Side-chain requirements of a minibinder against MoaC

The surface covered by the binder consisted of a largely nonpolar helical face, the edge of a neighbouring β-strand and the loops around them. It belonged to cyclic pyranopterin monophosphate synthase MoaC from an Elusimicrobiota bacterium, an enzyme of molybdenum cofactor biosynthesis. All structures and all changes in binding described here were computed, and none was measured.

The target sequence, which may represent a single domain, was: MIDISKKKITKRRAVAEGIIILTPQIINDIKNKKVPKGDVLSFAESAALLAVKNTPNVLPHCHPVKITKAKLNFEIKNDSIKVSCEVEGFDRTGFEMEALYGVAVSLLTIYDMCKVYKKEIKISQIYLKEKSK

The starting design was a minibinder of 63 residues: GRVYIDKLTDKKLYIGIEVYDSDSIDEVREAVEEALEIVRENFKKNPDIEVNIETEIFLNDSQ

Here is the predicted structure of the unmutated complex.
């Protein structure tokens, strides 16, 4: 029924990371929840988790288990935030795209919520840090 | 913004995104999604390829 002829359903894990460059003042406002549109990191986490869950492919019931873990972590520095997104589950393919999408959406959320103040905001990098199966 | 491949080898896929001062958030999102689609296509060919996406901000947007 499922025919990825050489691939087994295995436990797979991927971690992506990304960095957004801000200013020390914006960082302070994020920490103190002074950004007018709301709690930046809470919105970024929620948006990223939704993006991970909506990244495809609950096709026919023949797929036993898909994503079982999605976790966002935010490391706040003086003028930047590093986001990591860990995705784990059971599938015939890895979760690299889900992890990358989770990071991308979180960074875009931070960007959108902070853009009203400054033009110095920059999504610096998005990259795949780890994968295993 | 404008998406380009900075490096493509058997082991690496590095993608750049030029972000212009005039870009709306939707235009930035579309560029990021385009970059991720390039990643998806290359993962089909080489699932172990190292991926990096970087953005660069340009203040002059007469593109």
């Amino acid at each position: 029924m499922i025919d990825i002829s050489k691939k087994k359903i295995t436990k797979r894990r991927a971690v992506a990371e990304g960095i957004i460059i801000l200013t020390p003042q914006i960082i302070n406002d994020i920490k103190n929840k002074k950004v007018p549109k709301g709690d930046v990191l809470s919105f970024a986490e929620s948006a990223a988790l939704l993006a991970v869950k909506n990244t495809p492919n609950v096709l026919p019931h023949c797929h036993p288990v898909k994503i079982t873990k999605a976790k966002l972590n935010f490391e706040i520095k003086n003028d930047s935030i590093k986001v990591s997104c860990e995705v784990e589950g059971f599938d015939r393919t890895g979760f690299e795209m889900e992890a990358l999408y989770g990071v991308a959406v979180s960074l875009l959320t931070i960007y959108d919520m902070c853009k009203v103040y400054k033009k110095e905001i920059k999504i610096s990098q998005i990259y795949l840090k780890e994968k295993s199966k | 913004g404008r998406v380009y491949i900075d490096k493509l080898t058997d082991k690496k896929l590095y993608i750049g995104i030029e972000v212009y001062d005039s870009d709306s958030i939707d235009e930035v999102r579309e560029a990021v999604e385009e970059a991720l689609e390039i990643v998806r296509e290359n993962f089909k060919k080489n699932p172990d390829i190292e991926v990096n996406i970087e953005t660069e901000i340009f203040l002059n947007d007469s593109q």

In the starting model, the binder's first helix lay along the target's helical face, from Asp112 to Glu96, while its third strand paired with the target's strand around Ser124 and Ile126. A script made each candidate by editing the best design so far, called the parent. Edited residues always belonged to the binder.

The first candidate combined Arg40 to Leu, Phe43 to His and Thr55 to Asn, and was predicted to weaken binding. In the parent's helix, Arg40 had lain against the target's Met97 and hydrogen-bonded to Tyr101, while Phe43 had covered Glu96, Met97, Leu100 and Leu128. Thr55 had held the target's strand from Lys122 to Ser124. The candidate could not be placed reliably on the target, so its contacts were unknown, and no single edit could be blamed.

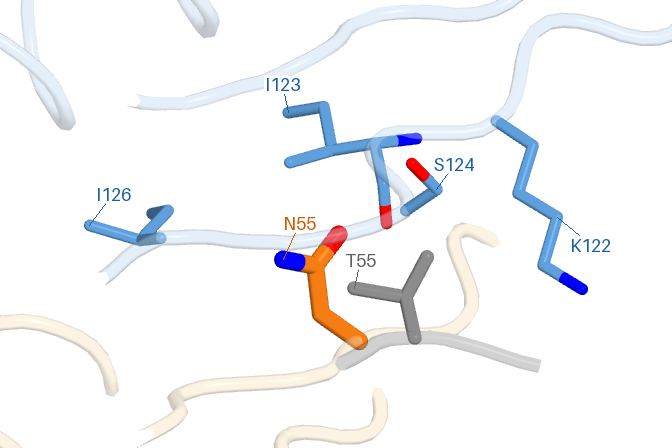
Thr55 to Asn is shown beside the target's Lys122, Ile123, Ser124 and Ile126, with the old side chain gray, the new one orange and target residues blue. Here and below, any dashes link polar atoms that lie close in one sampled model; the description keeps to bonds found in a majority of the models.

Leu36 to Ile, Asn52 to Ala and Glu56 to Tyr together also weakened predicted binding. Leu36, in the helix, had rested on the target's Met97 and Tyr101. In the strand, Asn52 had hydrogen-bonded to the target's Gln125, and Glu56 had only grazed Lys122. Alanine cannot form a side-chain hydrogen bond, which offered one possible cause, but the binding geometry was too uncertain to confirm it.

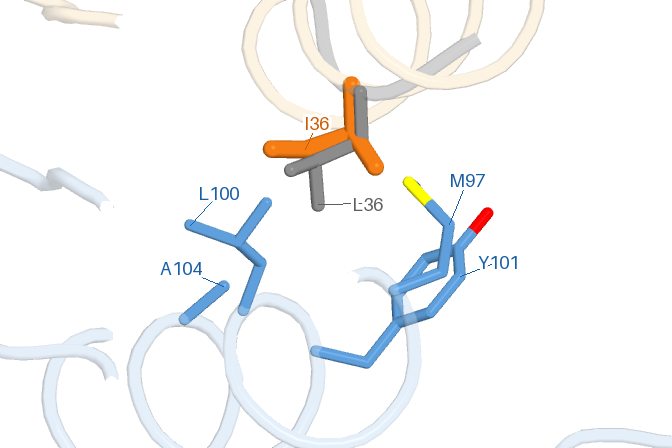
Leu36 to Ile is overlaid on the parent's pose, near the target's Met97, Leu100, Tyr101 and Ala104.

A candidate carrying Arg40 to Leu, Phe43 to Glu and Asn52 to Gln was likewise predicted to bind more weakly. It gave no dependable complex. A carboxylate would plausibly be ill suited to the nonpolar patch of Met97, Leu100 and Leu128 on the target, although the parent's hydrogen bonds to Tyr101 and Gln125 were also at stake.

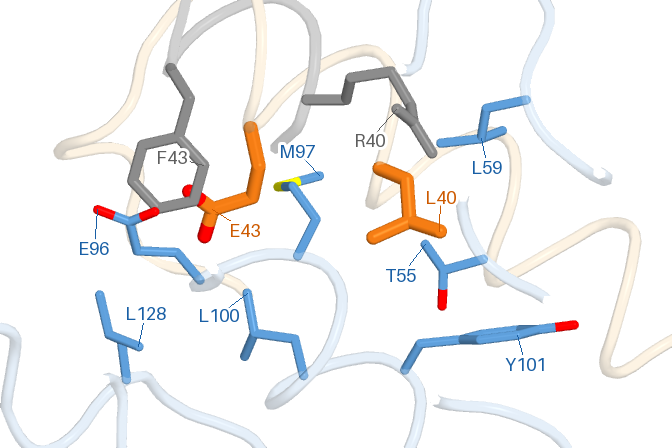
Phe43 to Glu and Arg40 to Leu appear with target residues including Glu96, Met97, Leu100, Tyr101 and Leu128.

Made alone, Asn52 to Ser was predicted to weaken binding. Serine is polar but shorter than asparagine, and may have failed to reach from the binder's strand to the target's Gln125. This remained an inference, since the binder's position was unresolved.

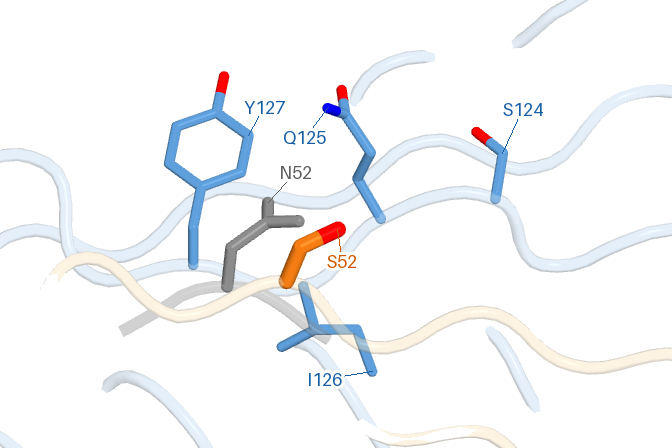
Asn52 to Ser is drawn opposite the target's Ser124, Gln125, Ile126 and Tyr127.

Trimming the helix residue Val39 to Ala weakened computed binding as well. The valine had leaned on the target's Met97, together with the binder's Leu36, Arg40 and Phe43. No trustworthy arrangement emerged for the candidate, but the missing methyl groups may have left the methionine less well enclosed.

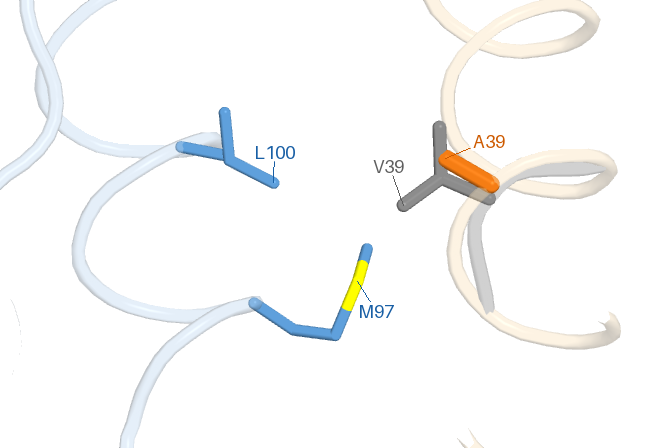
Val39 to Ala is superimposed on the parent's pose beside the target's Met97 and Leu100.

With Val51 to Leu, in the third strand, the prediction was again for weaker binding. Val51 had made only glancing contact with the target's Tyr127 and Leu128, and the candidate's placement was uncertain, so the contacts did not explain the result. The preference of strands for β-branched residues such as valine may have contributed.

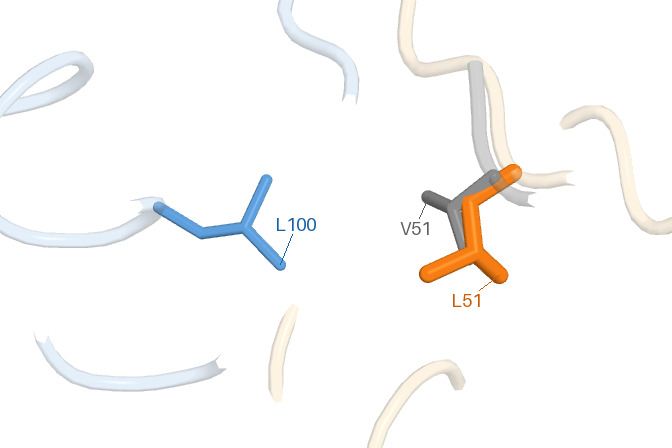
Val51 to Leu is shown with the target's Leu100.

Further along that strand, Glu54 to Gln was predicted to weaken binding. The glutamate had lain against the target's Gln125, whereas the glutamine's partners could not be established. The edit removed a negative charge with little change in size, so altered electrostatics seemed a likelier cause than poor fit.

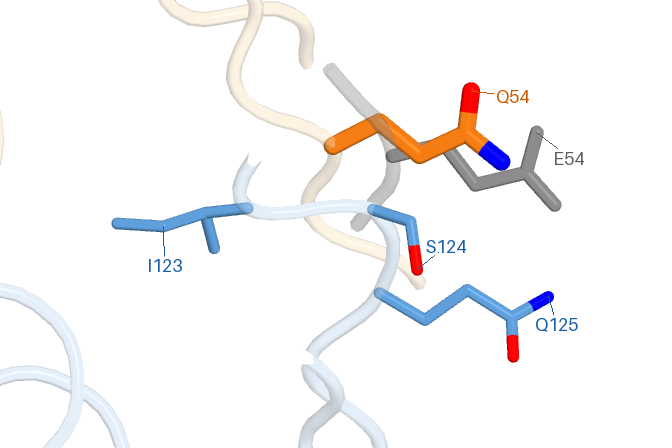
Glu54 to Gln appears alongside the target's Ile123, Ser124 and Gln125.

Leu36 to Ile was then tried by itself, and it weakened modelled binding without the two edits that had accompanied it earlier. The binder again lacked a well-defined position. Isoleucine is about as hydrophobic as leucine but branches closer to the backbone, which suggested that side-chain shape mattered against the target's Met97 and Tyr101, or that the helix tolerated β-branching poorly here.

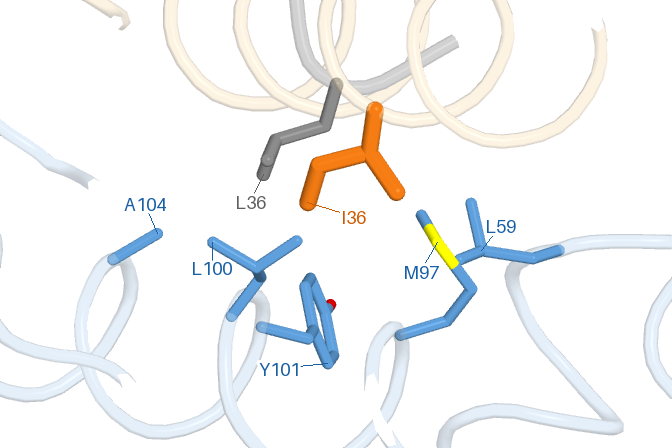
Leu36 to Ile is shown among the target's Leu59, Met97, Leu100, Tyr101 and Ala104.

Changing Phe43 to Gln also gave weaker predicted binding. The ring had offered a broad nonpolar face to the target's Glu96, Met97, Leu100 and Leu128. A flexible amide would probably cover this patch less well, though no reliable structure was available to show it.

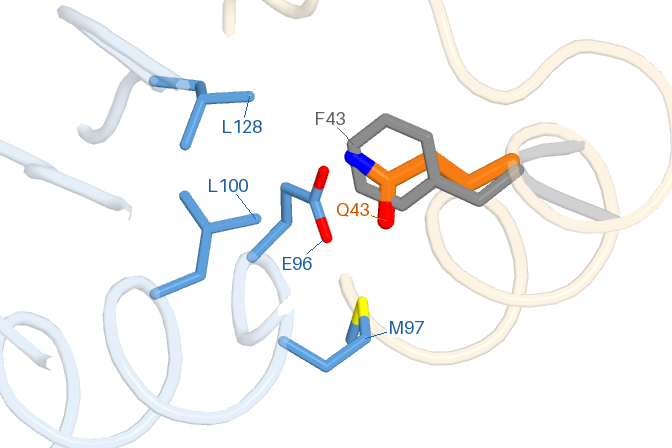
Phe43 to Gln is laid onto the parent's pose, with the target's Glu96, Met97, Leu100 and Leu128.

The combination of Lys12 to Glu, Arg40 to Gln and Asp48 to Gly was predicted to weaken binding, leaving the starting design as the parent. Lys12, in the second strand, had made no persistent contact with the target. Arg40 had engaged the target's Met97 and Tyr101, and the loop residue Asp48 had formed a salt bridge with its Lys131, which glycine cannot do. The new complex was poorly defined, and the three effects could not be separated.

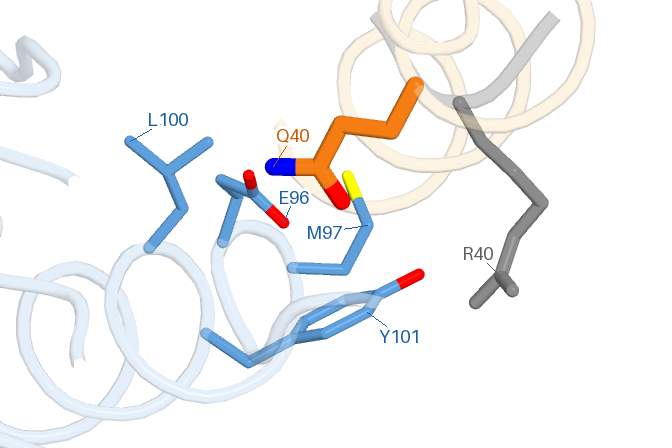
Arg40 to Gln is overlaid on the parent's pose near the target's Glu96, Met97, Leu100 and Tyr101.

The combination of Asp21 to Glu, Arg29 to Ile and Thr55 to Ile was predicted to strengthen binding greatly, and this candidate became the parent. In the loop, Asp21 had lacked a steady partner, whereas Glu21 brushed the target's Tyr111, Lys115 and Lys118. In the helix, Arg29 had rested on the target's Leu108, whereas Ile29 lightly touched both Tyr101 and Leu108. Ile55 kept the threonine's packing against the target's Ile123, but the earlier hydrogen bonds to Lys122, Ile123 and Ser124 gave way to backbone pairing with Ile123.

The interface also shifted elsewhere. The binder's Val28 met the target's Leu108, and its Glu33 settled against Val58 and hydrogen-bonded to Tyr101. In exchange, the binder lost the backbone hydrogen bond from Asp23 to Lys115, the contact of Ile25 with Tyr111 and the salt bridge from Asp48 to Lys131. Nonpolar side chains may have seated the binder better around the target's Leu108 and Ile123, but none of the three edits was tested alone.

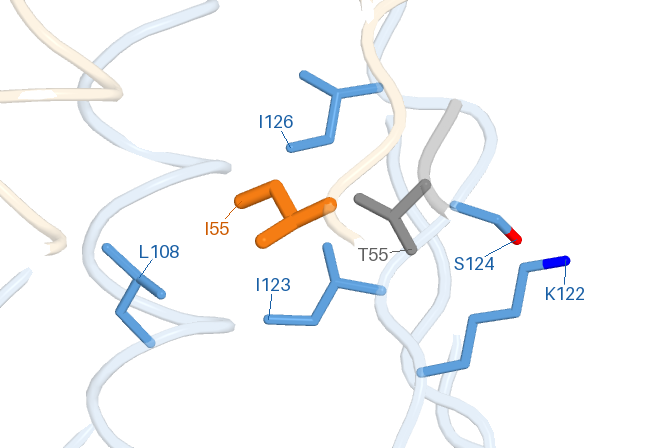
Thr55 to Ile is drawn with the target's Leu108, Lys122, Ile123, Ser124 and Ile126.

Against this new parent, the helix edits Glu33 to Thr, Leu36 to Phe and Phe43 to Tyr weakened predicted binding. Thr33 only skimmed the target's Val58 and Leu59, and the hydrogen bond to Tyr101 was gone. Phe36 kept the leucine's contacts with Leu59, Met97, Leu100 and Tyr101 and added Ala104, while Tyr43 retained Leu128 but left Glu96. Elsewhere, the binder's Glu21 gained a salt bridge to Lys118, its Glu37 reached Leu59 and its Ile55 reached Leu108. These additions apparently failed to offset what was lost, possibly at Tyr101, showing that new contacts need not improve a design.

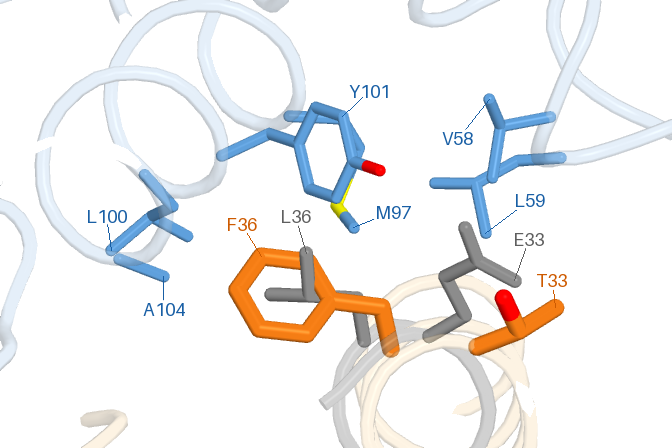
Leu36 to Phe and Glu33 to Thr are shown against the target's Val58, Leu59, Met97, Leu100, Tyr101 and Ala104.

Val39 to Glu, Pro47 to Gln and Glu54 to Gln were jointly predicted to weaken binding severely. In the parent, Val39 had contacted the target's Met97, the backbone of Pro47 had hydrogen-bonded to Lys131, and Glu54 had lain against Ser124. No credible bound position remained. A charge beside Met97 and a loop loosened by the loss of proline were both plausible causes, and Glu54 to Gln had already been unfavorable in the starting design.

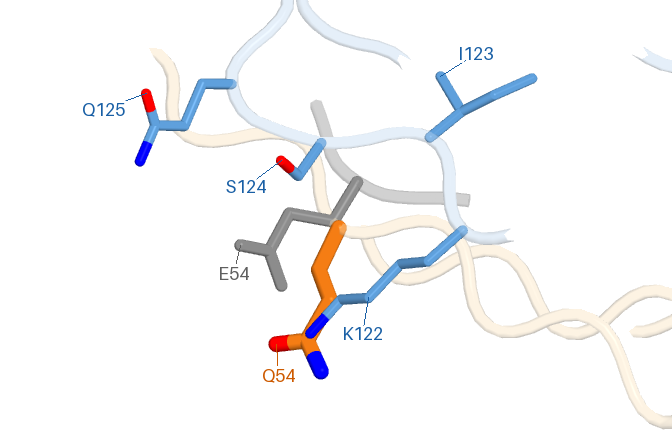
Glu54 to Gln is superimposed on the parent's pose beside the target's Lys122, Ile123, Ser124 and Gln125.

Ser62 to Asp left predicted binding essentially unchanged and was not kept. The position lay in the binder's C-terminal tail, where neither side chain made lasting contact with the target.

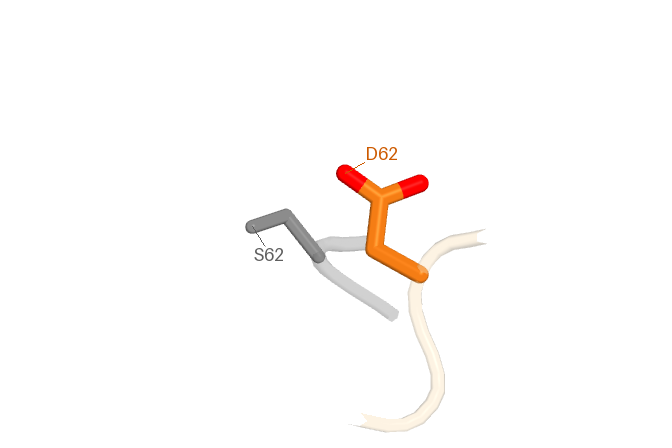
Ser62 to Asp is shown with no target residue near enough to be drawn.

In the helix, Val28 to Met was predicted to strengthen binding, and the edit was carried forward. Valine had touched the target's Leu108, and the longer methionine kept that contact while extending to Tyr111. Neighbouring helix residues gained packing too, with the binder's Ile25 on Leu108, Ile29 on Tyr101 and Val32 on Ala104. A flexible, sulfur-containing side chain sits well against an aromatic ring, and here it probably filled space that valine had left open.

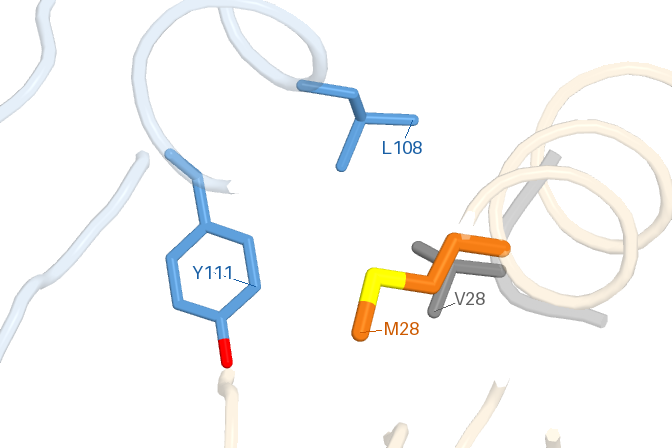
Val28 to Met appears next to the target's Leu108 and Tyr111.

Arg40 to Val made no appreciable difference to computed binding, so the parent kept its arginine. That helix residue had by now been lying against the target's His61, Cys62 and Met97, and valine retained all but Cys62. The binder's Leu36 lost Met97, while its Glu37 gained Leu59 and Pro60 and its Asp48 recovered the salt bridge with Lys131. These shifts may have cancelled out, and the positive charge seemed dispensable in this parent.

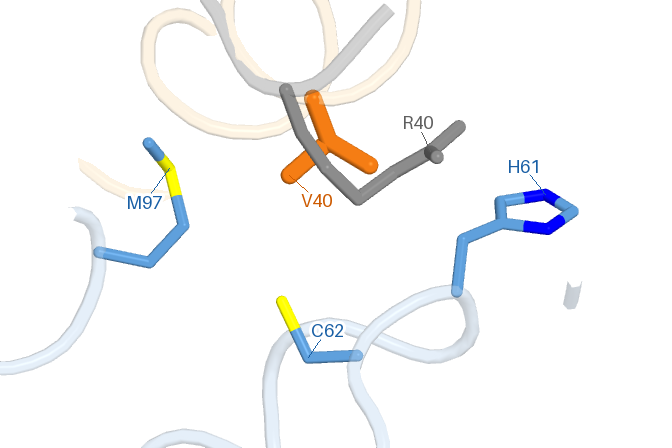
Arg40 to Val is drawn with the target's His61, Cys62 and Met97.

Shortening Glu54 to Asp was predicted neither to strengthen nor to weaken binding noticeably, and it was not adopted. The aspartate stayed against the target's Ser124 and added a hydrogen bond to the backbone of Gln125, without evident benefit. Taken with the glutamine result, this suggested that charge mattered more than length at this strand position, although the two edits were made in different parents.

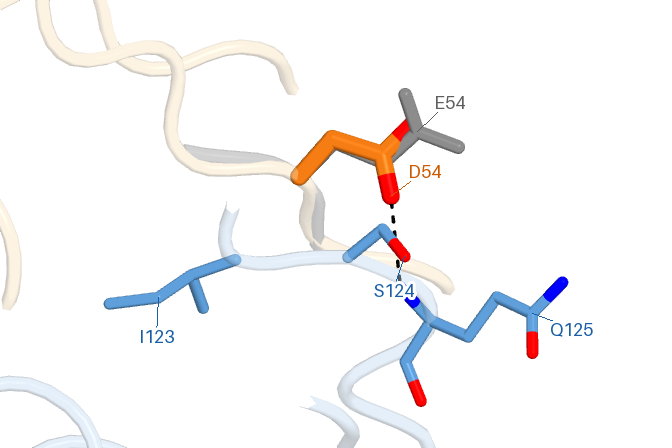
Glu54 to Asp is shown opposite the target's Ile123, Ser124 and Gln125.

The best design overall therefore carried Asp21 to Glu, Val28 to Met, Arg29 to Ile and Thr55 to Ile. It was predicted to bind far more strongly than the starting design, and its interface was modelled with confidence.

Its sequence was: GRVYIDKLTDKKLYIGIEVYESDSIDEMIEAVEEALEIVRENFKKNPDIEVNIEIEIFLNDSQ

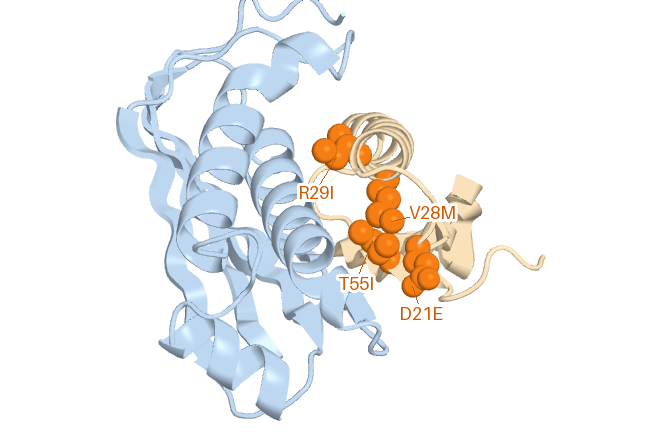
The whole final complex is shown with the target pale blue, the binder pale orange and the side chains that differ from the start as orange spheres.

Taken together, the predictions favored a binder helix that presented a continuous nonpolar face to the target. At one end, Ile25, Met28, Ile29 and Val32 covered the target's Tyr101, Ala104, Leu108 and Tyr111, and the longer side chain at position 28 was the only gain traced to a single edit. At the other, Leu36, Val39 and Phe43 surrounded the target's Met97, where the preference was for leucine's shape, a nonpolar group larger than alanine and an aromatic ring, respectively. Between them, Glu33 supplied a hydrogen bond to the target's Tyr101 that appeared worth keeping, though it was never tested alone.

Along the target's strand, the predictions favored backbone pairing backed by β-branched nonpolar side chains, with the binder's Ile53 on Ile126 and Ile55 on Ile123, and an acidic residue of either length at position 54. Position 40 accepted valine as well as arginine, and position 62 accepted aspartate. The edits to avoid, judged mostly in the starting design, were those that made the side chains at 36, 39 and 43 differently branched, smaller or polar, along with leucine at 51, serine at 52 and glutamine at 54.